Minibinder variants against 7,8-dihydroneopterin aldolase

The target was 7,8-dihydroneopterin aldolase from Actinomycetota.

Target sequence: MTIELKSLVLFGHHGYLEEERRLGQRFLVDLWVDVDDDATSSDDIDETVDYRHLAGLVREVFAGPERLLLEGLAGEVVDRILERFAAVERVRVRVRKPDVVLDPPVEHAAVIVERARTA

Starting binder sequence: PTEDEILAKYRALLEALYLGQAREIEALLAEERRLGGTPEVAAEVARKIKEVNRRRSRANKRLVLQFRRALQ

Predicted starting complex, target first:
Amino acid sequence: MTIELKSLVLFGHHGYLEEERRLGQRFLVDLWVDVDDDATSSDDIDETVDYRHLAGLVREVFAGPERLLLEGLAGEVVDRILERFAAVERVRVRVRKPDVVLDPPVEHAAVIVERARTA
Amino acid sequence: PTEDEILAKYRALLEALYLGQAREIEALLAEERRLGGTPEVAAEVARKIKEVNRRRSRANKRLVLQFRRALQ
């Protein structure tokens, strides 16, 4: 089973440029999380893998220490999901900067990180 | 105005833009739930959220360029 969360909107002061850290900017996060269907059936809502828990985890990462590089944010999201939910087998995350101002112009800049649980 | 005053102004404007976007999206999602969340309603809400994101991105980029000019 794959859980998808698309375009979660966050605000943060992450970025390589001093301007980005001083001003802050929006980030859009997309997640694809592969869950083992045979994982433990749990009635414990805190242990259930669903998009509300995933969104909360992403929010926590973006509220944490400021990062210079997008891959640091993306890597932490992936690592925290794999650590929090044993049933998760693979995580793919895309972190977008939709408001970046570059020359030539771009719609967004982004990093994609994907990891599988190691056996 | 000092550099610190310029920074404080534009930081506040950008954060206000984000908070306004969050409220718009919450309102759209609440309306979707009230209407029953059918595939047709969900598709229209998704279209509206995409337009909110585009409009907010244009406004955000304008503010960043204004901030850069104010520091010159």
């Amino acid at each position: 089973m794959t859980i998808e969360l698309k375009s979660l909107v966050l605000f943060g002061h992450h970025g390589y440029l001093e301007e980005e850290r001083r001003l802050g900017q929006r980030f859009l996060v997309d997640l694809w999380v592969d869950v083992d269907d045979d994982a433990t059936s749990s009635d414990d809502i805190d242990e259930t893998v669903d998009y509300r828990h995933l969104a909360g985890l992403v929010r926590e990462v973006f509220a944490g220490p400021e990062r210079l590089l997008l891959e640091g944010l993306a890597g932490e999201v992936v690592d925290r999901i794999l650590e929090r939910f044993a049933a998760v087998e693979r995580v793919r995350v895309r972190v977008r900067k939709p408001d970046v101002v570059l020359d030539p112009p771009v719609e967004h800049a982004a990093v994609i990180v994907e990891r599988a649980r190691t056996a | 105005p000092t550099e610190d005053e310029i920074l404080a102004k534009y930081r506040a404007l950008l954060e206000a833009l984000y908070l306004g976007q969050a409220r718009e999206i919450e309102a759209l999602l609440a309306e979707e739930r009230r209407l029953g969340g059918t595939p047709e309603v969900a598709a229209e809400v998704a279209r509206k959220i995409k337009e909110v994101n585009r409009r907010r991105s244009r406004a955000n980029k304008r503010l960043v360029l204004q901030f850069r000019r104010a520091l010159q």

All structures and binding outcomes described here were predicted computationally, and none was measured in an experiment.

The first step made Arg11Ser in the starting design, which served as the template, meaning the best design so far. On the binder's first helix, Arg11 had rested against target Arg22 and hydrogen-bonded to its backbone. The mutation was predicted to be harmless, but brought no gain and was not kept. Ser11 bonded to the backbone of target Leu23 instead, and binder Asp4 formed a salt bridge with target Arg22, which may have offset the loss.

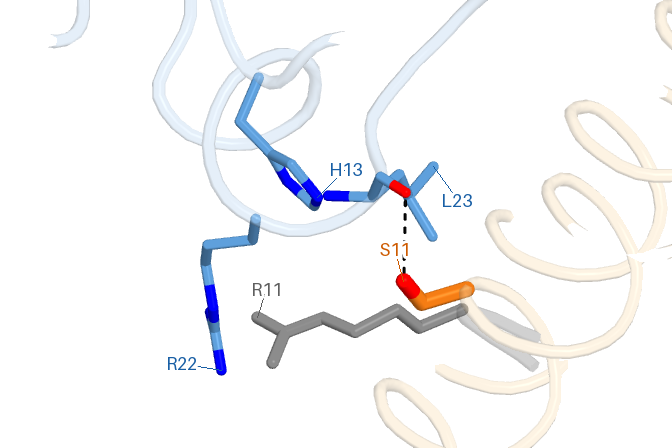
Arg11Ser, with the old side chain in gray, the new one in orange, and target His13, Arg22 and Leu23 in blue. These views use one predicted model apiece and draw its polar contacts as dashes; the text counts only contacts that most of the models share.

On the binder's second helix, Leu65Glu replaced a leucine that lay against target Val101. Predicted binding was weaker, and the leucine stayed. The variant could not be placed reliably on the target, but a charged carboxylate was probably a poor partner for the nonpolar valine.

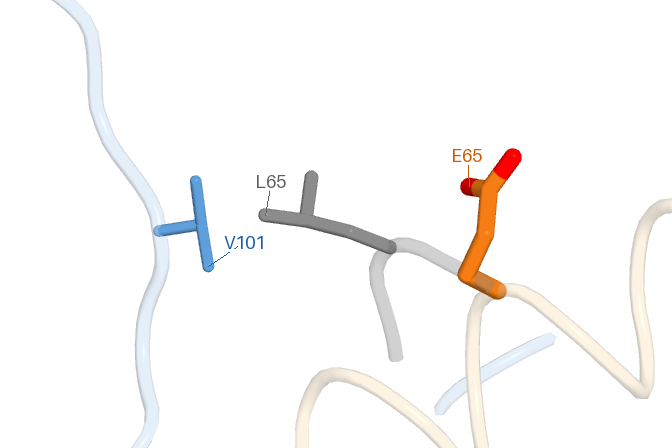
Leu65Glu beside target Val101.

Gln21Met and Lys61Trp were made together. Binder Gln21 had hydrogen-bonded to target Arg26, while Lys61 had lain along target Asp99 and Val101 and bonded to the backbone of Val106. The pair ranked worse than the template and was dropped. Its binding position was uncertain. Both mutations removed hydrogen-bonding groups, and either could have been responsible.

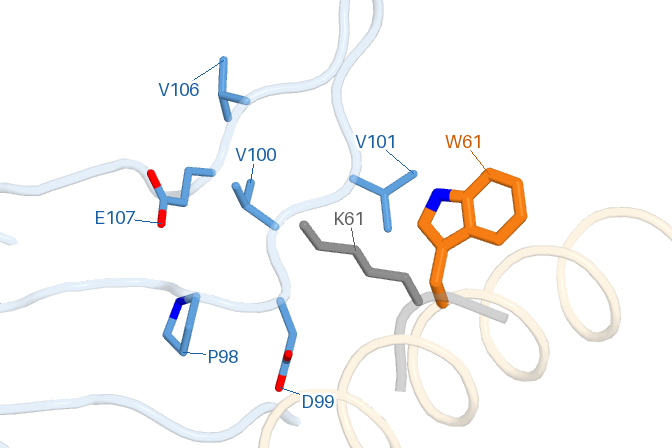
Lys61Trp with target Pro98 to Val101, Val106 and Glu107.

Phe67Arg exchanged an aromatic ring on the second helix that contacted target Glu19 and Leu23. This was predicted to destabilize the complex greatly, so Phe67 was retained. No dependable arrangement emerged. Arginine could in principle have paired with the glutamate, but the ring's nonpolar contact with the target helix seems to have mattered more.

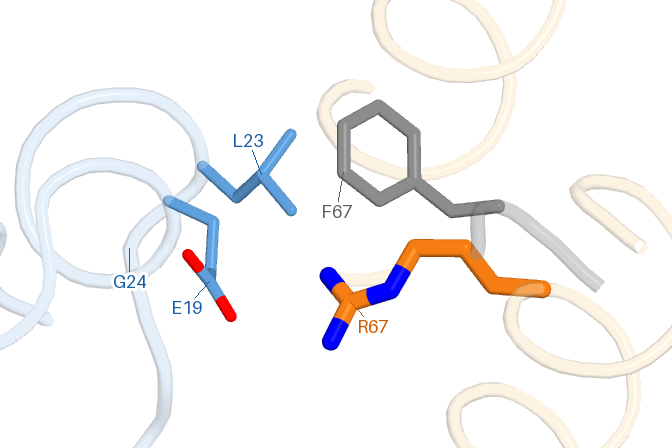
Phe67Arg near target Glu19, Leu23 and Gly24.

The neighboring binder residue was changed by Arg68Pro. The arginine had formed a salt bridge with target Glu19 and also touched Val101. The variant ranked far worse and was set aside. Its contacts could not be read with confidence, but proline could not supply the salt bridge and, lacking a backbone NH, may also have disturbed the helix.

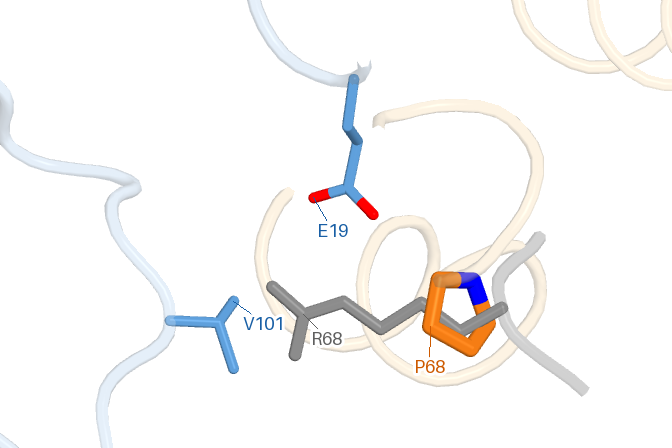
Arg68Pro laid onto the template's pose, with target Glu19 and Val101.

Ser57Trp altered a second-helix serine that hydrogen-bonded to target Asp99 and the backbone of Pro98. The mutation was expected to hurt binding and was not adopted. The prediction did not settle on a binding position. A bulky indole probably fitted poorly where a small hydroxyl had approached the target loop.

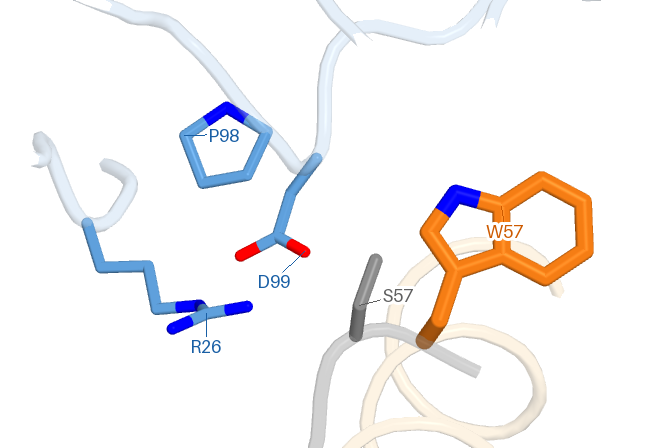
Ser57Trp among target Arg26, Pro98 and Asp99.

Back on the first helix, Glu15Tyr replaced a residue that only grazed target Phe11. Predicted binding was about the same, and the template was unchanged. Tyr15 made fuller contact with Phe11, and binder Asn53 gained a backbone hydrogen bond with target Arg26, while binder Asn60 lost its bond to target Asp99. These shifts apparently added up to little.

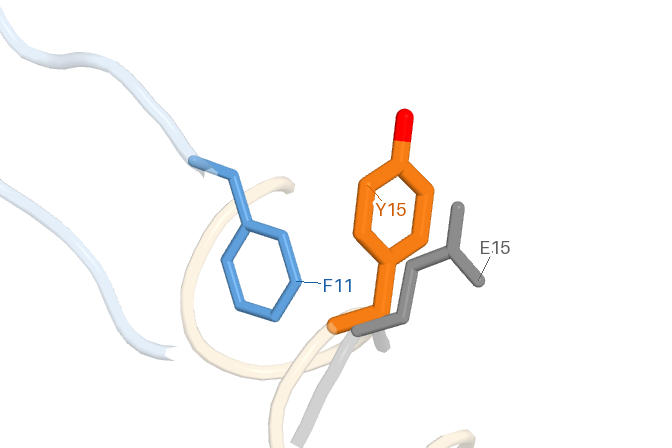
Glu15Tyr next to target Phe11.

The next step combined Gln21Asp and Arg68Glu, at binder positions that had hydrogen-bonded to target Arg26 and formed the salt bridge with target Glu19, respectively. The combination was predicted to be very harmful and was discarded. It gave no trustworthy pose. Repulsion between the new Glu68 and target Glu19 was a plausible cause, although the effects of the two mutations could not be separated.

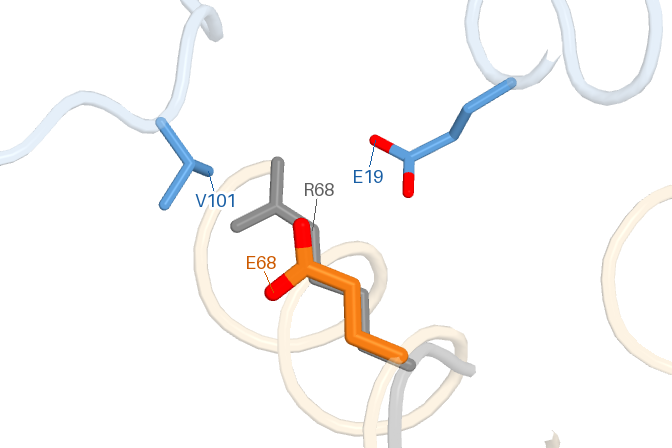
Arg68Glu laid onto the template's pose, with target Glu19 and Val101.

Arg68Ile put a branched, nonpolar side chain in place of the same arginine, which had reached both target Glu19 and Val101. Predicted binding was much weaker, and Arg68 remained. Again the binder could not be positioned with confidence. The proline, glutamate and isoleucine variants all lacked a long, positive side chain, which pointed to the lost salt bridge as a shared cause.

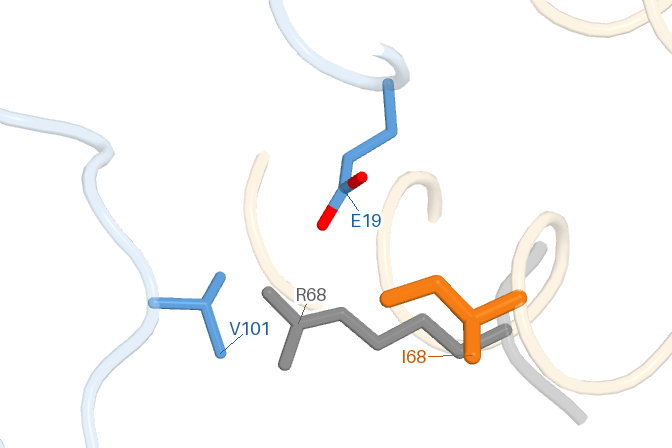
Arg68Ile with target Glu19 and Val101.

Asn60Ala shortened a second-helix residue that touched target Asp99 and hydrogen-bonded to it. The variant ranked far better and became the template. Ala60 still touched Asp99. Binder Tyr18 shifted from target Val9 and Leu10 to Gln25 and Arg26, bonding to the Arg26 backbone, and binder Arg68 lost its close packing with target Glu19 but kept the salt bridge. Alanine favors a helix more than asparagine does and leaves no amide to strip of water, which may have outweighed the lost hydrogen bond.

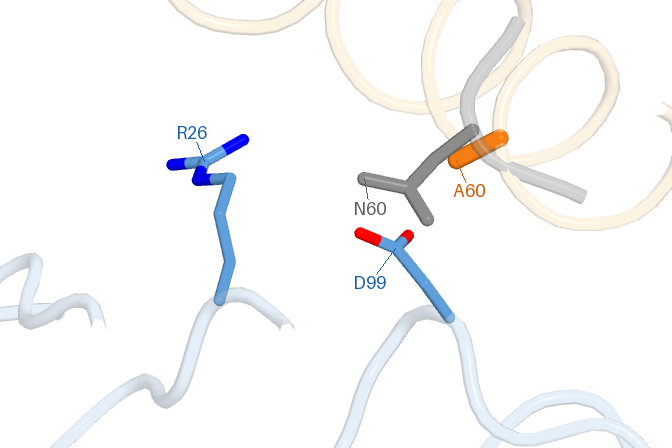
Asn60Ala with target Arg26 and Asp99.

Leu7Tyr enlarged a first-helix residue that leaned on target Arg22. The mutation was predicted to be neutral, and the template stayed as it was. Tyr7 spread across target Glu18, Glu19, Arg22 and Leu23, binder Arg68 bonded to the backbone of target Val101, and the salt bridge with target Arg22 passed from binder Glu3 to Asp4. Possibly cancelling these gains, Glu3 sat near the like charge of target Glu18, and binder Tyr18 and Gln21 lost their hydrogen bonds to target Arg26.

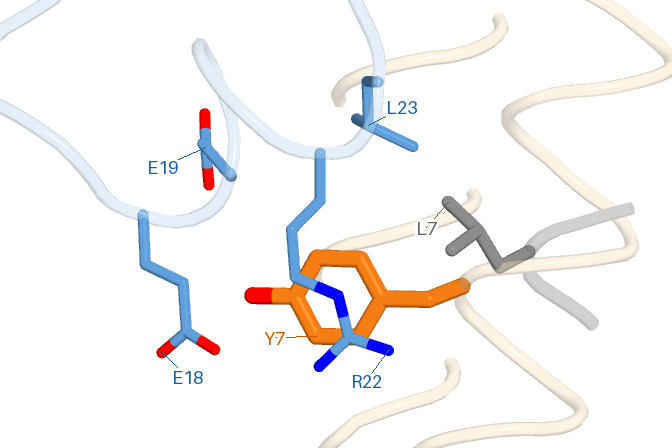
Leu7Tyr beside target Glu18, Glu19, Arg22 and Leu23.

Leu7Tyr was then paired with Ala22Val. Binder Leu7 had contacted target Arg22, whereas binder Ala22 had no consistent contact with the target. Together they were predicted to stabilize the complex, and both were carried forward. Tyr7 covered target Glu19, Arg22 and Leu23, and binder Asp4 paired with Arg22, though binder Glu3 again approached target Glu18. Binder Arg11 reached target His13 and gave up its bond to Arg22, while binder Tyr18 lost target Gln25 and its bond to Arg26. Since Leu7Tyr alone had been neutral, the gain seemed to need Val22, by itself or with the tyrosine. The valine stayed off the target, so its contacts did not explain why.

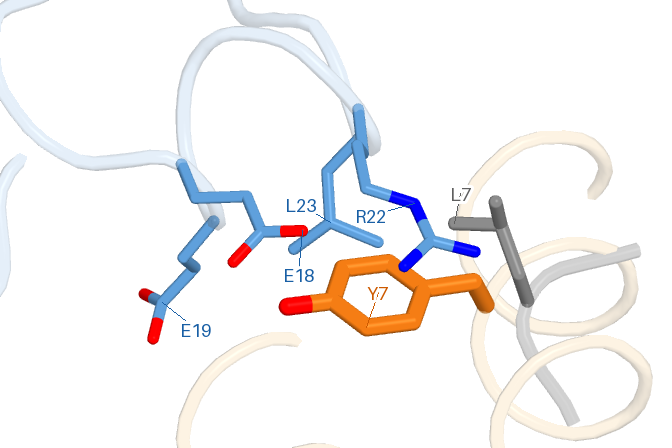
Leu7Tyr in the double mutant, with target Glu18, Glu19, Arg22 and Leu23.

Arg56His changed a second-helix residue in only marginal contact with target Arg26. It ranked level with the template and was not kept. His56 merely brushed target Arg26 and Asp99, consistent with a position at the edge of the interface.

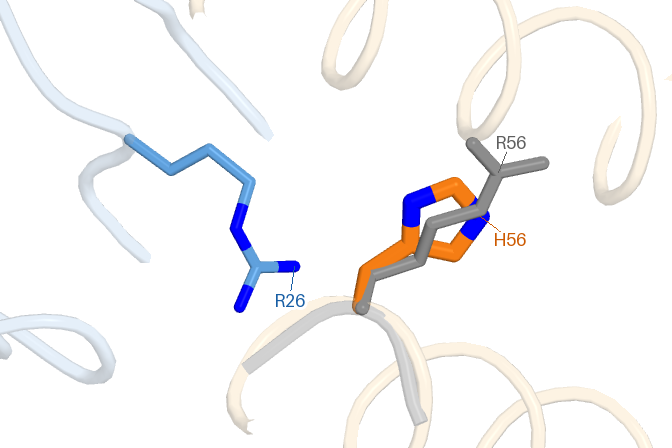
Arg56His near target Arg26.

Gln21Ser trimmed the binder glutamine that lay against target Arg26 and hydrogen-bonded to it. Predicted binding was stronger, and this variant became the template. Ser21 made only faint contact with target Val9 and Arg26, but binder Asn53 gained a backbone hydrogen bond with Arg26. The smaller side chain may have given that arginine room to settle against the second helix.

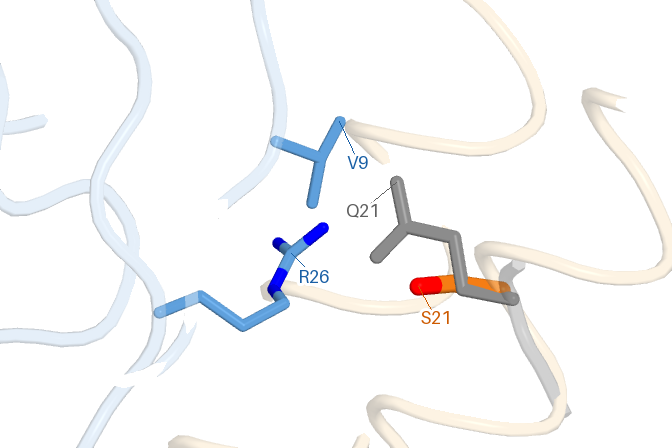
Gln21Ser with target Val9 and Arg26.

Leu14Pro and Glu15Gln changed adjacent residues of the binder's first helix. Leu14 had sat against target Phe11 and Leu23, and Glu15 by now also rested on Phe11. The pair was expected to hurt and was not retained. Both new residues kept those contacts, but binder Arg11 came away from target His13 and Leu23, and binder Arg68 no longer lay against target Val101. Distortion of the helix by proline was a likely cause, though it was not tested alone.

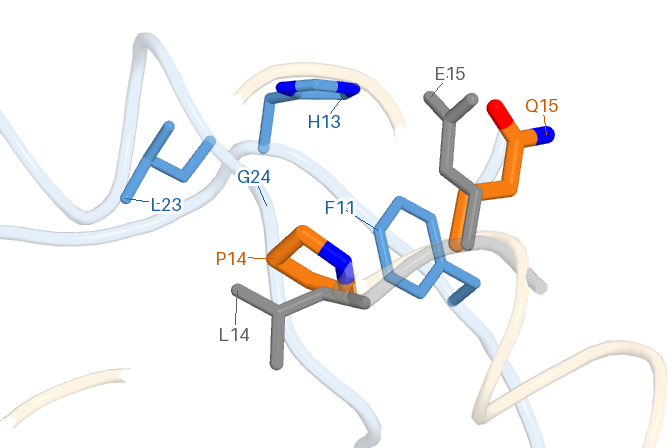
Leu14Pro and Glu15Gln with target Phe11, His13, Leu23 and Gly24.

Another step joined Glu15Ser with Tyr18Arg. Binder Glu15 had touched target Phe11, and Tyr18 had stretched over target Val9, Leu10, Phe11 and Arg26. This variant ranked far worse, leaving the template in place. Its pose was too uncertain to interpret. Trading an aromatic ring for a positive charge, on a nonpolar strand and near target Arg26, was probably costly, but the serine may have contributed.

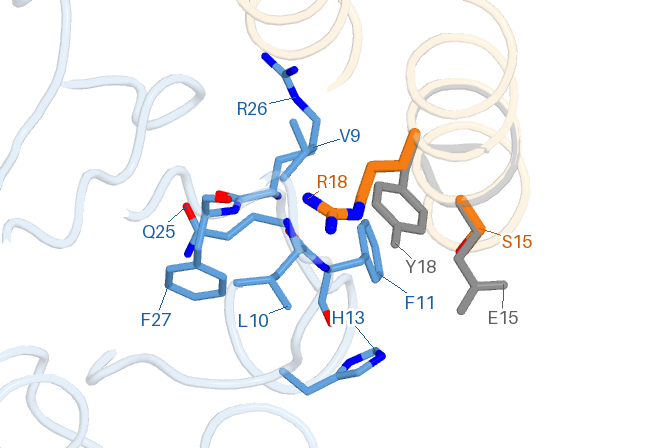
Tyr18Arg and Glu15Ser laid onto the template's pose, with target residues including Val9, Leu10, Phe11 and Arg26.

Leu14Trp enlarged the binder leucine that contacted target Phe11 and Leu23. It was predicted to destabilize the complex severely and was rejected. Trp14 kept both partners, reached target Gly24, Gln25 and Asp99, and bonded to the Gly24 backbone, while binder Arg68 lost its packing and hydrogen bond with target Val101. The large ring may have wedged the binder out of its better fit despite touching more of the target.

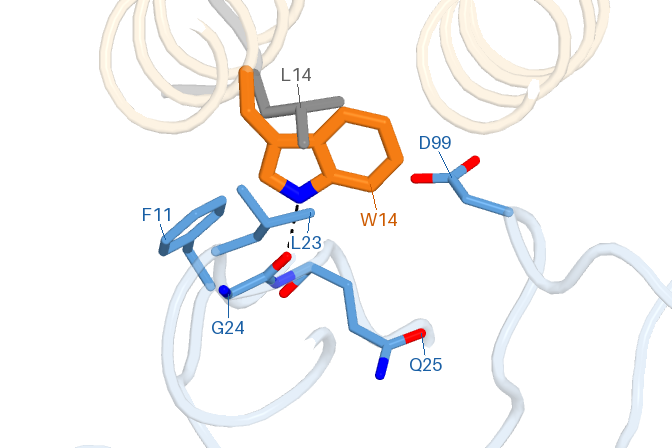
Leu14Trp among target Phe11, Leu23, Gly24, Gln25 and Asp99.

Arg56Trp and Ser57Phe placed aromatic rings on the second helix, where Arg56 had skimmed target Arg26 and Ser57 had bonded to the backbone of target Pro98. Predicted binding was far weaker, and neither was kept. Trp56 lay against Arg26, but Phe57 hardly engaged the target and could not make the serine's hydrogen bond. Binder Asn53 also lost its backbone bond with Arg26. As with Ser57Trp, bulk at position 57 seemed unsuitable, though Trp56 could have shared the blame.

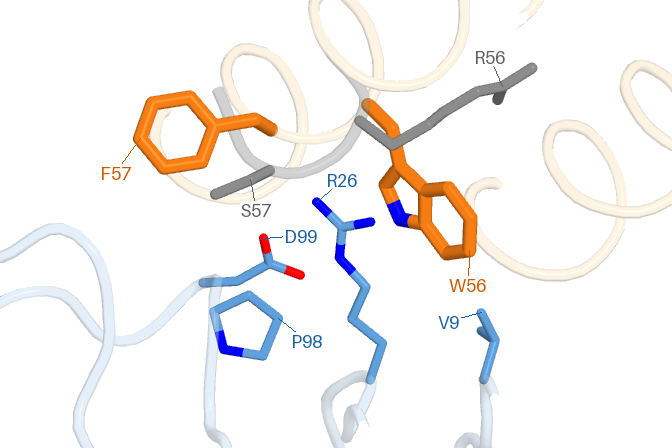
Ser57Phe and Arg56Trp with target Val9, Arg26, Pro98 and Asp99.

Ser21Thr added a methyl group to the binder serine that lightly touched target Val9 and Arg26. It was expected neither to help nor to hurt, so Ser21 stayed. Thr21 just grazed Arg26, and binder Ser57 gained a hydrogen bond to target Asp99. Threonine was presumably still small enough to leave the arginine room.

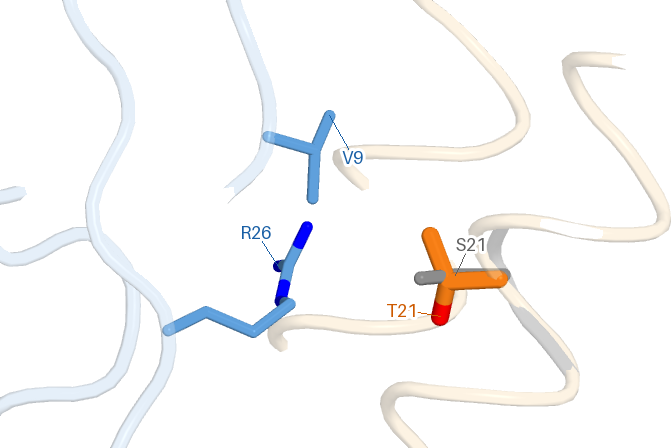
Ser21Thr beside target Val9 and Arg26.

The best design overall carried Leu7Tyr, Gln21Ser, Ala22Val and Asn60Ala. It ranked far better than the starting design, and its interface was predicted with confidence.

Final binder sequence: PTEDEIYAKYRALLEALYLGSVREIEALLAEERRLGGTPEVAAEVARKIKEVNRRRSRAAKRLVLQFRRALQ

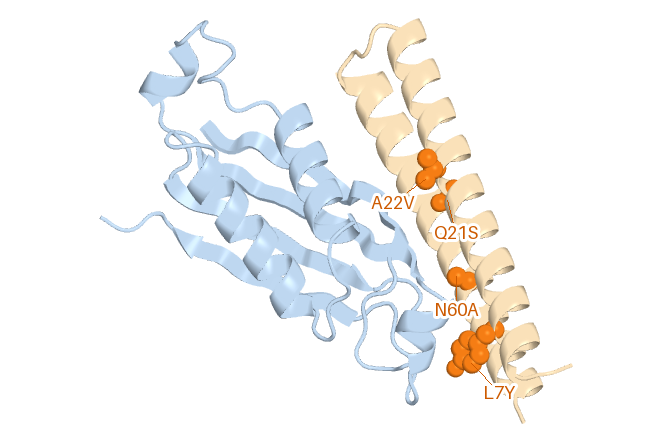
The whole final complex, with the target in pale blue, the binder in pale orange and the side chains that differ from the start as orange spheres.

On the binder's first helix, the predictions favored well-fitted nonpolar contact: a medium-sized leucine at 14 against target Phe11 and Leu23, and an aromatic tyrosine at 18 across the target strand from Val9 to Phe11. A small serine or threonine suited position 21, near target Arg26. Tyr7, lying on the target helix near the salt bridge from binder Asp4 to target Arg22, came with a gain only when Val22 was present. Binder positions 11 and 15 each tolerated a substitution.

On the second helix, the predictions favored small residues facing target Pro98 and Asp99, namely a hydrogen-bonding serine at 57 and, above all, alanine at 60. Binder Lys61 bonded to the target backbone at Val106 and Glu107, and nonpolar Val64 and Leu65 covered target Val101. Phenylalanine was preferred at 67, against target Leu23, and positively charged arginine at 68, opposite target Glu19. The predictions argued against charge at 65 or 67, loss of Arg68, and large rings at 14 or 57, and, less certainly because they came in pairs of mutations, against proline at 14, arginine at 18 and tryptophan at 61.